# Designing a minibinder for a bacterial KOW domain-containing protein

The target is a bacterial KOW domain-containing protein: MSSKIQIGDHVKIHLGSKHGDKAGWYEGKVIKIDPYSKHRSFYWVELDESAQTILNIKQISVFNPKNIEKIEE

The starting minibinder is: DIDFDAMSISELKRVVIRVARRAAKSERLRRRYENTMERLIRALTRILDHSKLSEKEEDLVNDMATVLLNVAGGVFHGVNALN

Predicted complex (target, then binder):
């Protein structure tokens, strides 16, 4: 019941080392979820302003569940 | 019809690259390949849910699905990253 990611949730998303010096965790809000199985969904995340400036994008997609976590509270 | 569930990860990679590149060329081609991309995404998701994969294999299959999902949504990130 708890920890399931829903539209509107505050999340952090991970960009791996292939992104070079931009690798790391960035915060945003989930704006769309496309479900693909009980265990996997495709998440669209609108990044916060600082992340948008750093990455020069407004939105990012995440499919690998290791790369997205809900921020509680 | 082609049975993506009978393919190896290596075979699927070749198909994903080919389909993603074609679908990324124009809106007409994206719509033409839409059903094929969805079937590929579903097959890749089944592999992720039901197979024991190495970390490298899991990352690759996740990347393949991500590329197709972005192309299907009209966002062309990552097609070259599979090469």
């Amino acid at each position: 019941m708890s920890s399931k990611i829903q539209i509107g949730d505050h999340v952090k998303i991970h960009l791996g080392s292939k992104h070079g010096d931009k690798a790391g965790w960035y915060e945003g809000k989930v704006i769309k979820i496309d479900p693909y199985s009980k265990h996997r969904s495709f998440y669209w995340v609108e990044l916060d302003e600082s992340a948008q400036t750093i990455l020069n994008i407004k939105q990012i997609s995440v499919f690998n569940p290791k790369n997205i976590e809900k921020i509680e509270e | 019809d082609i049975d993506f569930d009978a393919m190896s990860i290596s075979e699927l990679k070749r198909v994903v690259i080919r389909v993603a590149r074609r679908a990324a060329k124009s809106e007409r081609l994206r719509r033409r390949y839409e059903n094929t991309m969805e079937r590929l995404i579903r097959a890749l998701t089944r592999i992720l849910d039901h197979s024991k994969l190495s970390e490298k294999e899991e990352d690759l299959v996740n990347d393949m699905a991500t590329v197709l999902l972005n192309v299907a949504g009209g966002v062309f990130h990552g097609v070259n990253a599979l090469n």

All structures and outcomes here are computed predictions, and none has been tested in the laboratory.

## 1. Thr45Ile

What happens when binder Thr45, in helix 2, becomes isoleucine?

Thr45Ile is predicted to stabilize the complex. Threonine lies against target Tyr36 and Arg40, whereas isoleucine sits against Tyr36 and Phe63. A fully nonpolar side chain probably suits these aromatic rings better, even though binder Glu38 loses its hydrogen bond to target Tyr36. This variant becomes the baseline, the design on which further edits are made and judged.

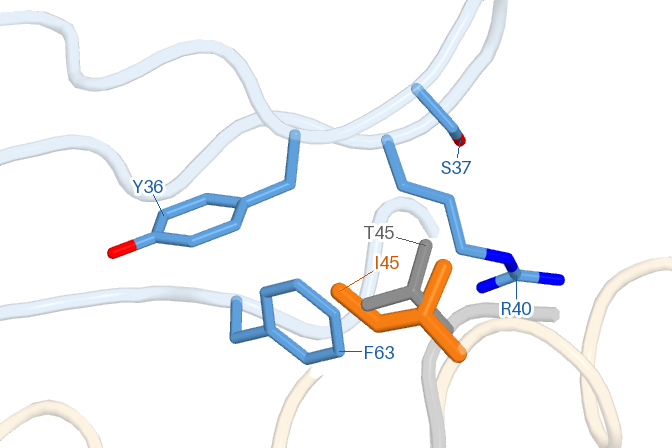
Thr45Ile, with the old side chain in gray, the new one in orange, and target Tyr36, Ser37, Arg40 and Phe63 in blue. Only one of the repeated predictions is pictured each time, with dashes for its possible hydrogen bonds; the discussion ignores those that don't recur across predictions.

## 2. Ala65Asp

How does aspartate fare in place of binder Ala65, in helix 3?

The calculation strongly disfavors Ala65Asp. Alanine rests on target Phe63, but the variant cannot be placed reliably on the target, so its contacts are unknown. Pressing a larger, charged group against an aromatic ring is a plausible cost. Ala65 stays.

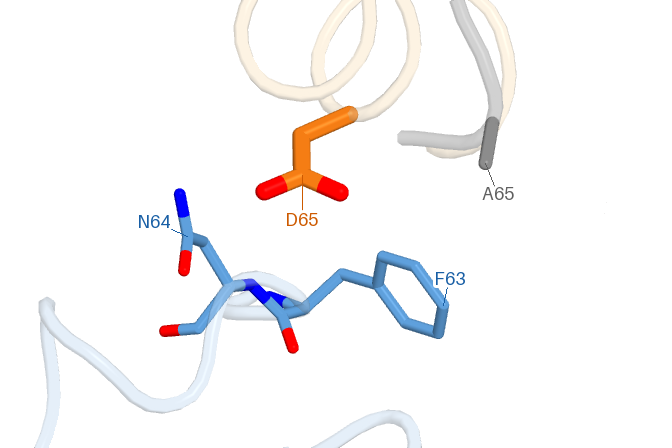
Ala65Asp, overlaid on the earlier design's pose, beside target Phe63 and Asn64.

## 3. Leu69Lys

What does lysine do in place of binder Leu69, in helix 3?

Leu69Lys brings a large predicted gain. Leucine touches target Tyr36, Phe42 and Phe63. Lysine lies along target Asp34, Phe42 and Trp44, forming a salt bridge to Asp34 and a hydrogen bond to Tyr36. Its carbon chain seems to satisfy the rings while its charged tip reaches polar partners.

The binder also shifts: its Glu38 regains the hydrogen bond to target Tyr36 and its Ile41 meets target Phe42, while its Arg42 and Asn70 lose hydrogen bonds. Lys69 joins the baseline.

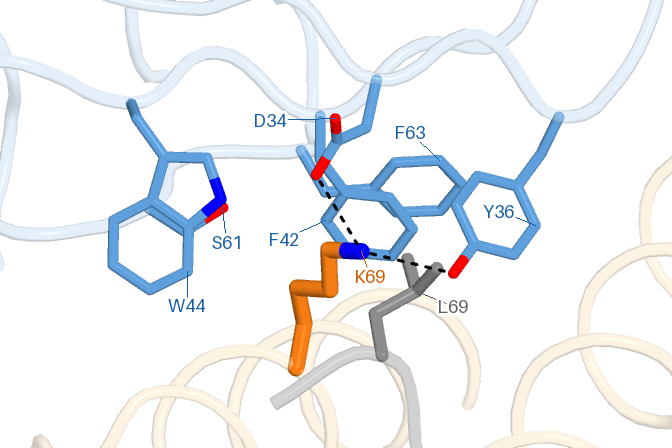
Leu69Lys among target Asp34, Tyr36, Phe42, Trp44 and Phe63.

## 4. Ala65Ile

What if binder Ala65 becomes isoleucine?

Ala65Ile is predicted to be strongly deleterious. Isoleucine keeps the contact with target Phe63 and adds Phe42. However, binder Leu48 and Asp49 lose their hold on target Arg40, which gains a hydrogen bond with binder Asn62. The extra bulk probably disturbs how the helices sit. The baseline keeps alanine.

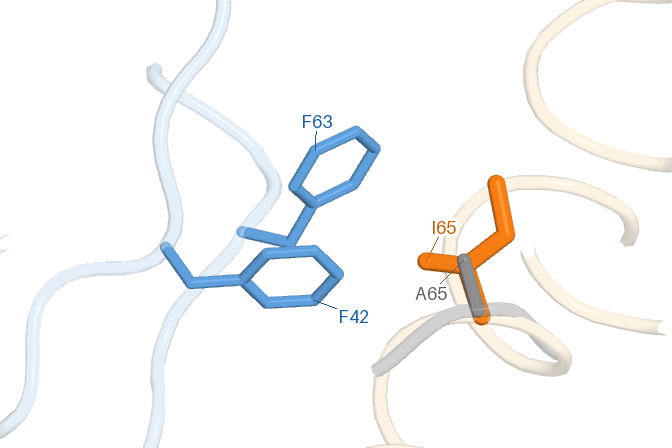
Ala65Ile next to target Phe42 and Phe63.

## 5. Asp49Trp/Glu55Gln/Ala81Trp

What comes of editing the binder's helix 2, helix 3 and terminal loop together?

Asp49Trp/Glu55Gln/Ala81Trp gives a large predicted loss. In helix 2, Trp49 keeps a hydrogen bond to target Ser37 but lacks aspartate's salt bridge to Arg40, and binder Leu48 also lets go of that arginine. In helix 3, Gln55 gives up a salt bridge to target Lys66. In the loop, Trp81 leans on target Lys18 and His19, which alanine only grazes.

The lost charge pairs may outweigh the added packing, though no single edit can be blamed. None is kept.

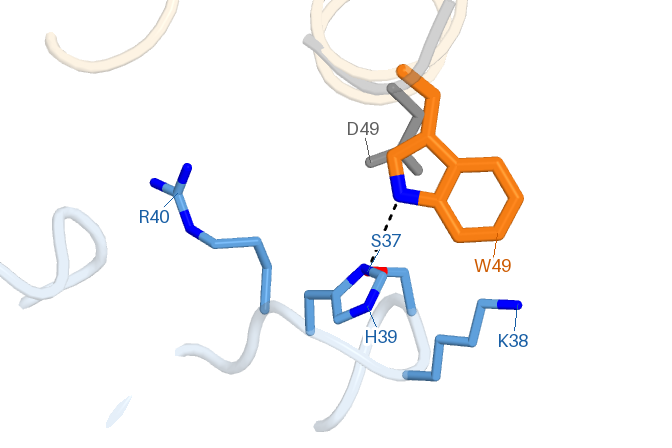
Asp49Trp near target Ser37, Lys38, His39 and Arg40.

## 6. Arg42Lys

How does lysine compare with binder Arg42, in helix 2?

Arg42Lys is predicted to be neutral. Both long, positive side chains rest against target Tyr36, which may make them interchangeable. A salt bridge between binder Glu55 and target Lys66 disappears without evident cost. The baseline retains Arg42.

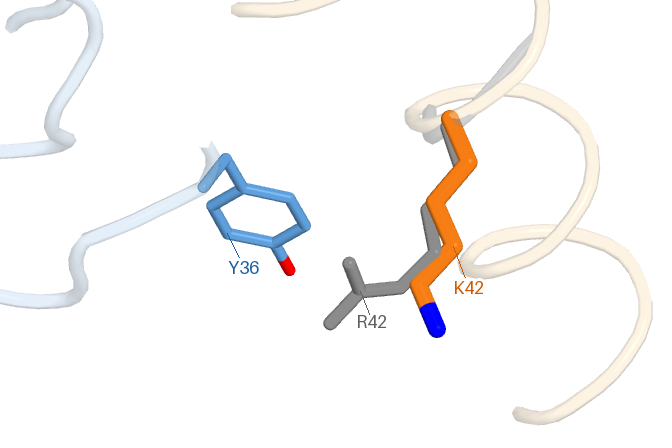
Arg42Lys alongside target Tyr36.

## 7. Lys69Gln

What follows when binder Lys69 becomes glutamine?

Lys69Gln is predicted to destabilize the complex greatly. Glutamine still touches target Phe42 and Trp44, but the salt bridge to Asp34 becomes a hydrogen bond, and the bond to Tyr36 is gone. An uncharged amide appears to be a poor substitute for the positive tip. Lys69 remains.

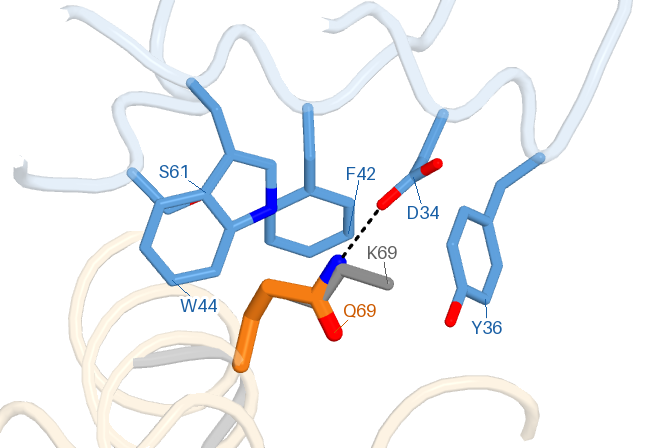
Lys69Gln with target Asp34, Tyr36, Phe42 and Trp44.

## 8. Asn62Gln/Phe76Pro/His77Phe

What is the effect of changing binder Asn62, in helix 3, along with loop residues Phe76 and His77?

Asn62Gln/Phe76Pro/His77Phe is favored by the calculation. Gln62 keeps asparagine's contacts with target Phe63 and Asn64 and adds a hydrogen bond to Asn64. Position 76 has no lasting contact before or after. Phe77 extends histidine's contacts with target Leu15 and Ile60 to His19 and Ile57, and binder Ala65 now also meets target Phe42.

Better coverage of the largely nonpolar patch by the loop may contribute, but the credit belongs to the set. All three edits enter the baseline.

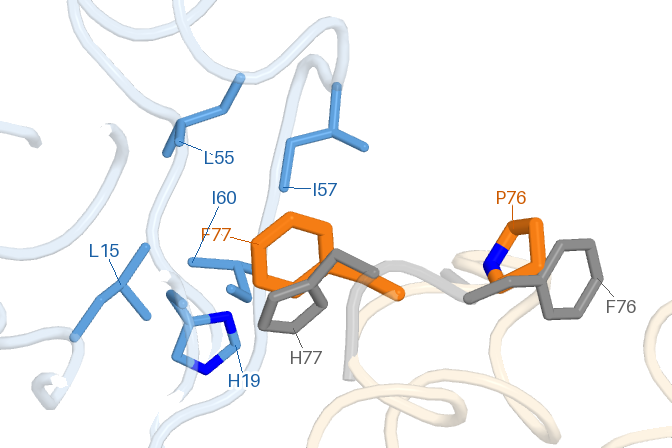
Phe76Pro/His77Phe with target Leu15, His19, Leu55, Ile57 and Ile60.

## 9. Lys69Arg

How does arginine compare with binder Lys69?

Lys69Arg makes little predicted difference. Arginine preserves the salt bridge to target Asp34 and the contact with Phe42, and lies against Tyr36 and Trp44, without lysine's hydrogen bond to Tyr36. This suggests that the charge pair matters more than that bond. Lysine stays in the baseline.

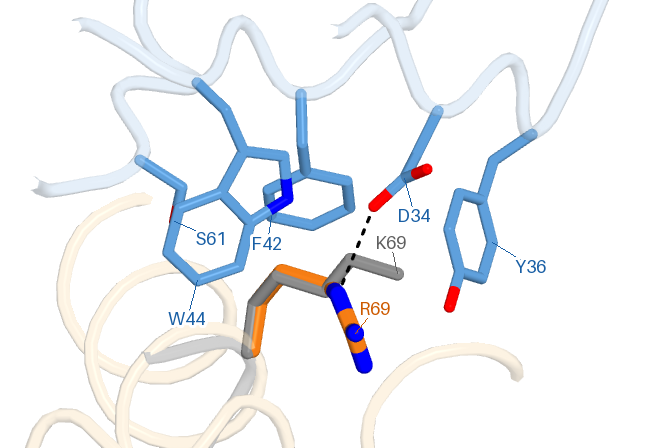
Lys69Arg amid target Asp34, Tyr36, Phe42 and Trp44.

## 10. Ile45Met

What if methionine replaces binder Ile45?

Ile45Met is a predicted loss. Methionine touches target Tyr36 and Phe63, as isoleucine does, but binder Ala65 loses contact with Phe63. The longer, more flexible chain may fit less snugly, so nonpolar character alone seems insufficient. Ile45 is retained.

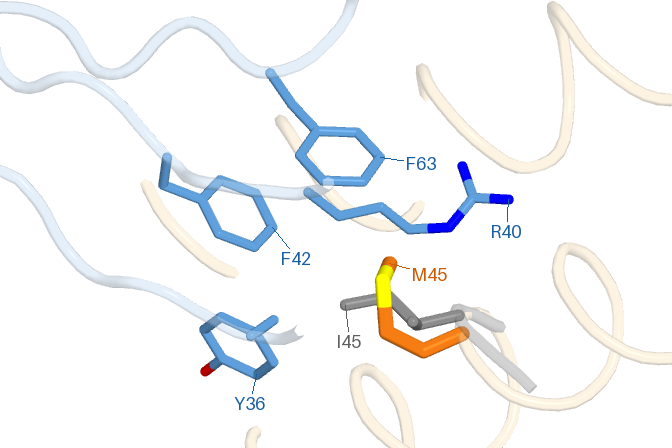
Ile45Met beside target Tyr36, Arg40, Phe42 and Phe63.

## 11. Phe77Val

What does valine do in place of Phe77 in the binder's loop?

The calculation is indifferent to Phe77Val. Valine holds on to target Ile57 and Ile60 but no longer reaches Leu15 or His19. Elsewhere, binder Ile45 meets target Phe42, and binder Asp49 hydrogen-bonds to target Ser37. A smaller nonpolar residue may be enough, or those additions may compensate. The baseline keeps Phe77.

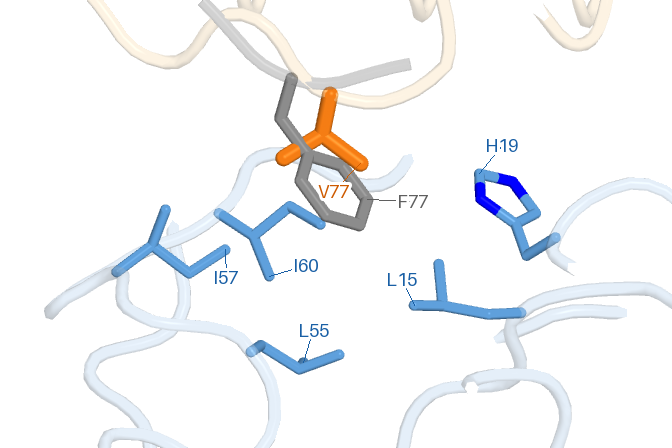
Phe77Val near target Leu15, His19, Ile57 and Ile60.

## 12. Ile45Val/Gln62Glu/Ala81Phe

How does the binder fare with valine at 45, glutamate at 62 and phenylalanine at 81?

Ile45Val/Gln62Glu/Ala81Phe is predicted to be deleterious. Val45 keeps target Tyr36 but loses Phe63. Binder Glu62 retains glutamine's contacts and adds a salt bridge to target Arg40, while binder Phe81 reaches target His19 as well as Lys18. Losing Phe63 is a possible cause, consistent with the earlier advantage of isoleucine over threonine, but this variant does not isolate it. The baseline is unchanged.

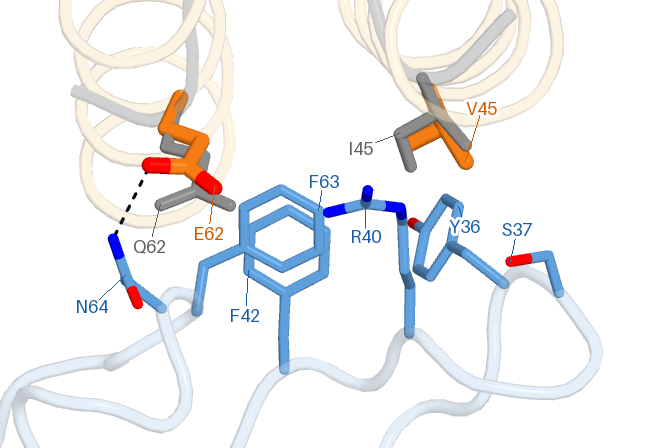
Ile45Val/Gln62Glu with target Tyr36, Arg40, Phe63 and Asn64.

## 13. Ala65Gln

What happens with glutamine in place of binder Ala65?

Ala65Gln is heavily disfavored by the calculation. Alanine touches target Phe42 and Phe63, and glutamine only Phe42. Binder Glu38 and Ile41 lose their packing against target Tyr36 and Phe42, respectively, and the backbone of binder Leu48 loses its hydrogen bond to target Arg40. As with aspartate and isoleucine, there appears to be too little room. Alanine stays.

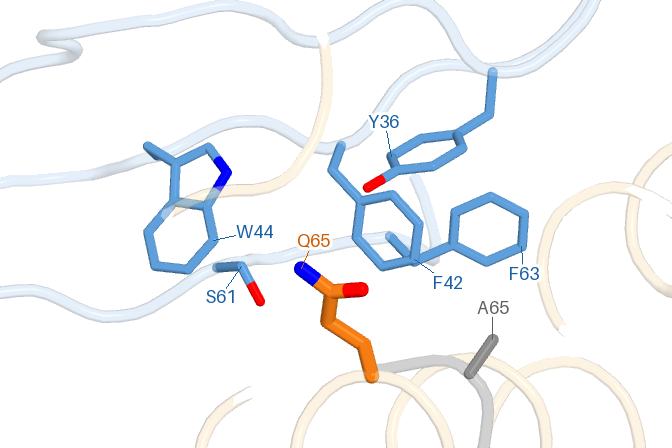
Ala65Gln among target Tyr36, Phe42, Trp44 and Phe63.

## 14. Asp59Ser

What if binder Asp59, in helix 3, becomes serine?

Asp59Ser leaves predicted stability about the same. Aspartate forms a salt bridge with target Lys66, while serine has no persistent partner. That bridge seems to add little, as is common for charge pairs open to water. The edit is not carried forward.

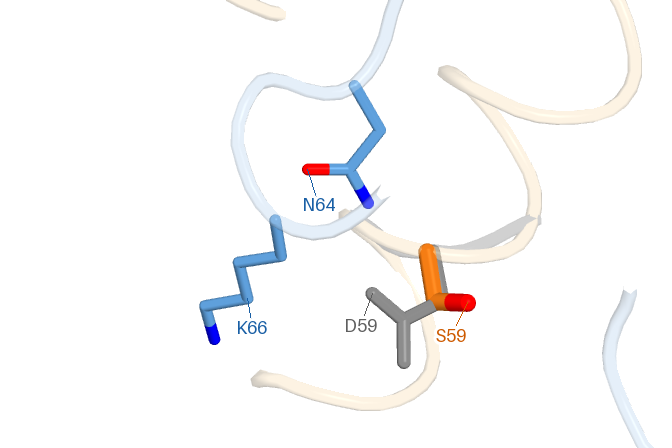
Asp59Ser near target Asn64 and Lys66.

## 15. Glu34Ser

What does serine do in place of binder Glu34, in helix 2?

Glu34Ser is neutral in the calculation. Neither side chain makes sustained contact with the target, which probably explains the result. The baseline keeps Glu34.

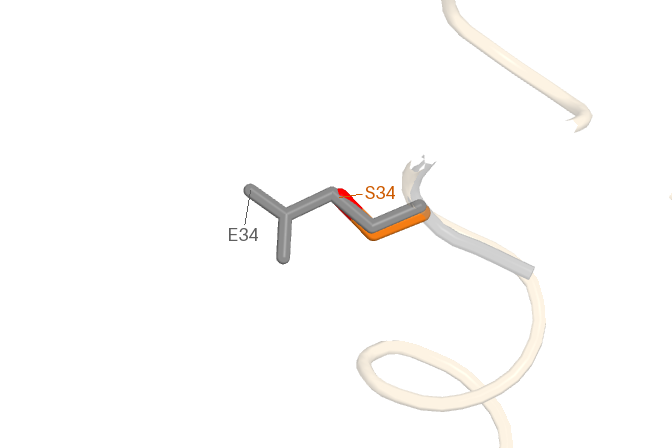
Glu34Ser, with no target residue close enough to be drawn.

## 16. Lys69Thr

How does threonine fare in place of binder Lys69?

Lys69Thr produces a large predicted loss. Threonine touches target Phe42 and Trp44 but forms neither the salt bridge to Asp34 nor the hydrogen bond to Tyr36. Binder Asp59 also loses its bridge to target Lys66. Like leucine and glutamine, threonine offers Asp34 no positive charge, which is the likely shortcoming. Lys69 is kept.

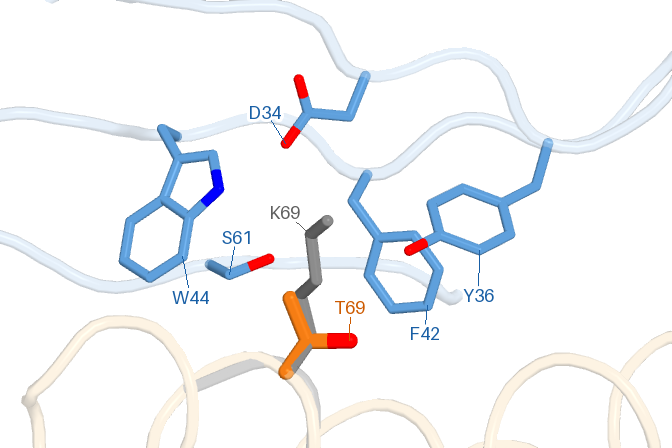
Lys69Thr with target Asp34, Tyr36, Phe42 and Trp44.

## 17. Arg42Tyr

What follows when binder Arg42 becomes tyrosine?

Arg42Tyr is neither favored nor disfavored by the calculation. Tyrosine lies against target Tyr36, as arginine and lysine do, so this contact apparently needs no charge. Arg42 remains.

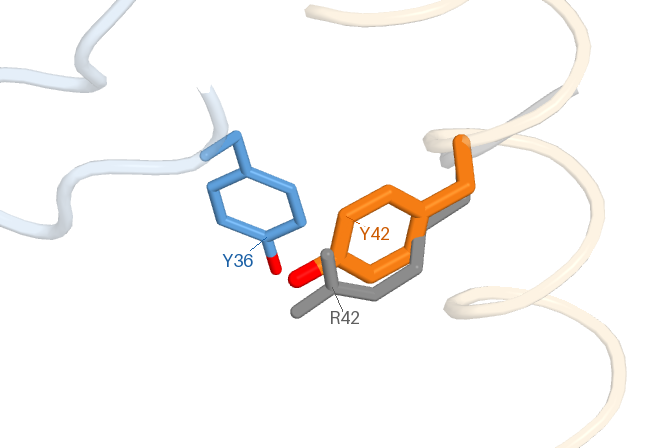
Arg42Tyr next to target Tyr36.

## 18. Gln62Leu

How does leucine compare with binder Gln62?

Gln62Leu is predicted to be neutral. Leucine preserves the packing against target Phe63 and Asn64 but cannot make glutamine's hydrogen bond to Asn64. The backbone bond from binder Leu48 to target Arg40 also goes. Packing may count for more than hydrogen bonding at position 62. The baseline keeps glutamine.

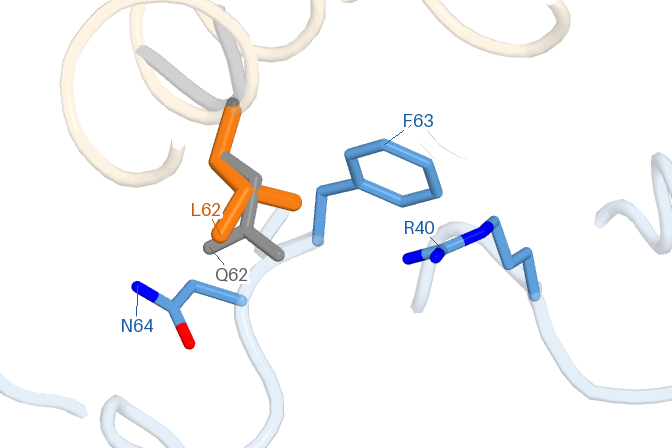
Gln62Leu beside target Arg40, Phe63 and Asn64.

## What does this target want from a binder?

The best design carries Thr45Ile/Asn62Gln/Leu69Lys/Phe76Pro/His77Phe, a large predicted gain over the start, with a confidently modelled interface.

Its sequence is: DIDFDAMSISELKRVVIRVARRAAKSERLRRRYENTMERLIRALIRILDHSKLSEKEEDLVQDMATVLKNVAGGVPFGVNALN

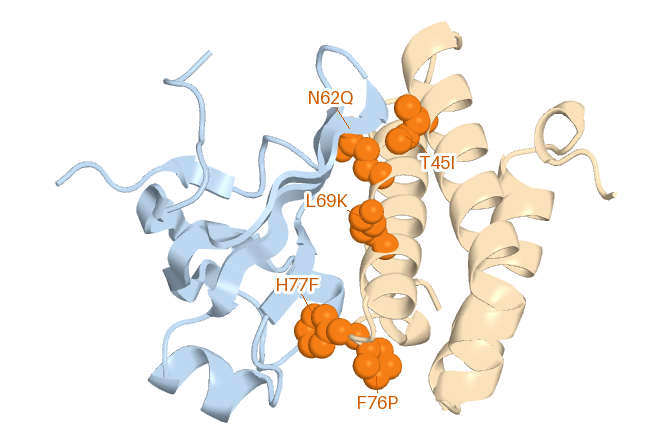
The final complex, with the target in pale blue, the binder in pale orange and side chains that differ from the start as orange spheres.

The predictions favor a close fit of helices 2 and 3 over target Tyr36, Phe42 and Phe63, with binder positions 45, 65 and 69 mattering most clearly. Position 69 calls for lysine or arginine, which can lie along the rings and pair with target Asp34. Position 45 does best with isoleucine, which is branched, nonpolar and reaches both target Tyr36 and Phe63. Position 65 favors alanine over every larger residue tried.

Around this core the predictions are more permissive. Binder position 77 accepts phenylalanine or valine against target Ile57 and Ile60, position 62 accepts glutamine or leucine, and position 42 accepts arginine, lysine or tyrosine. The binder's Glu34 and Asp59 can each give way to serine.

The predictions argue against bulk at 65, an uncharged residue at 69, and threonine or methionine at 45. Keeping the salt bridge from binder Asp49 to target Arg40 looks prudent, although Asp49 is never edited alone. Added contacts are no guarantee of a predicted gain, since a side chain that touches more of the target can cost its neighbors their own contacts.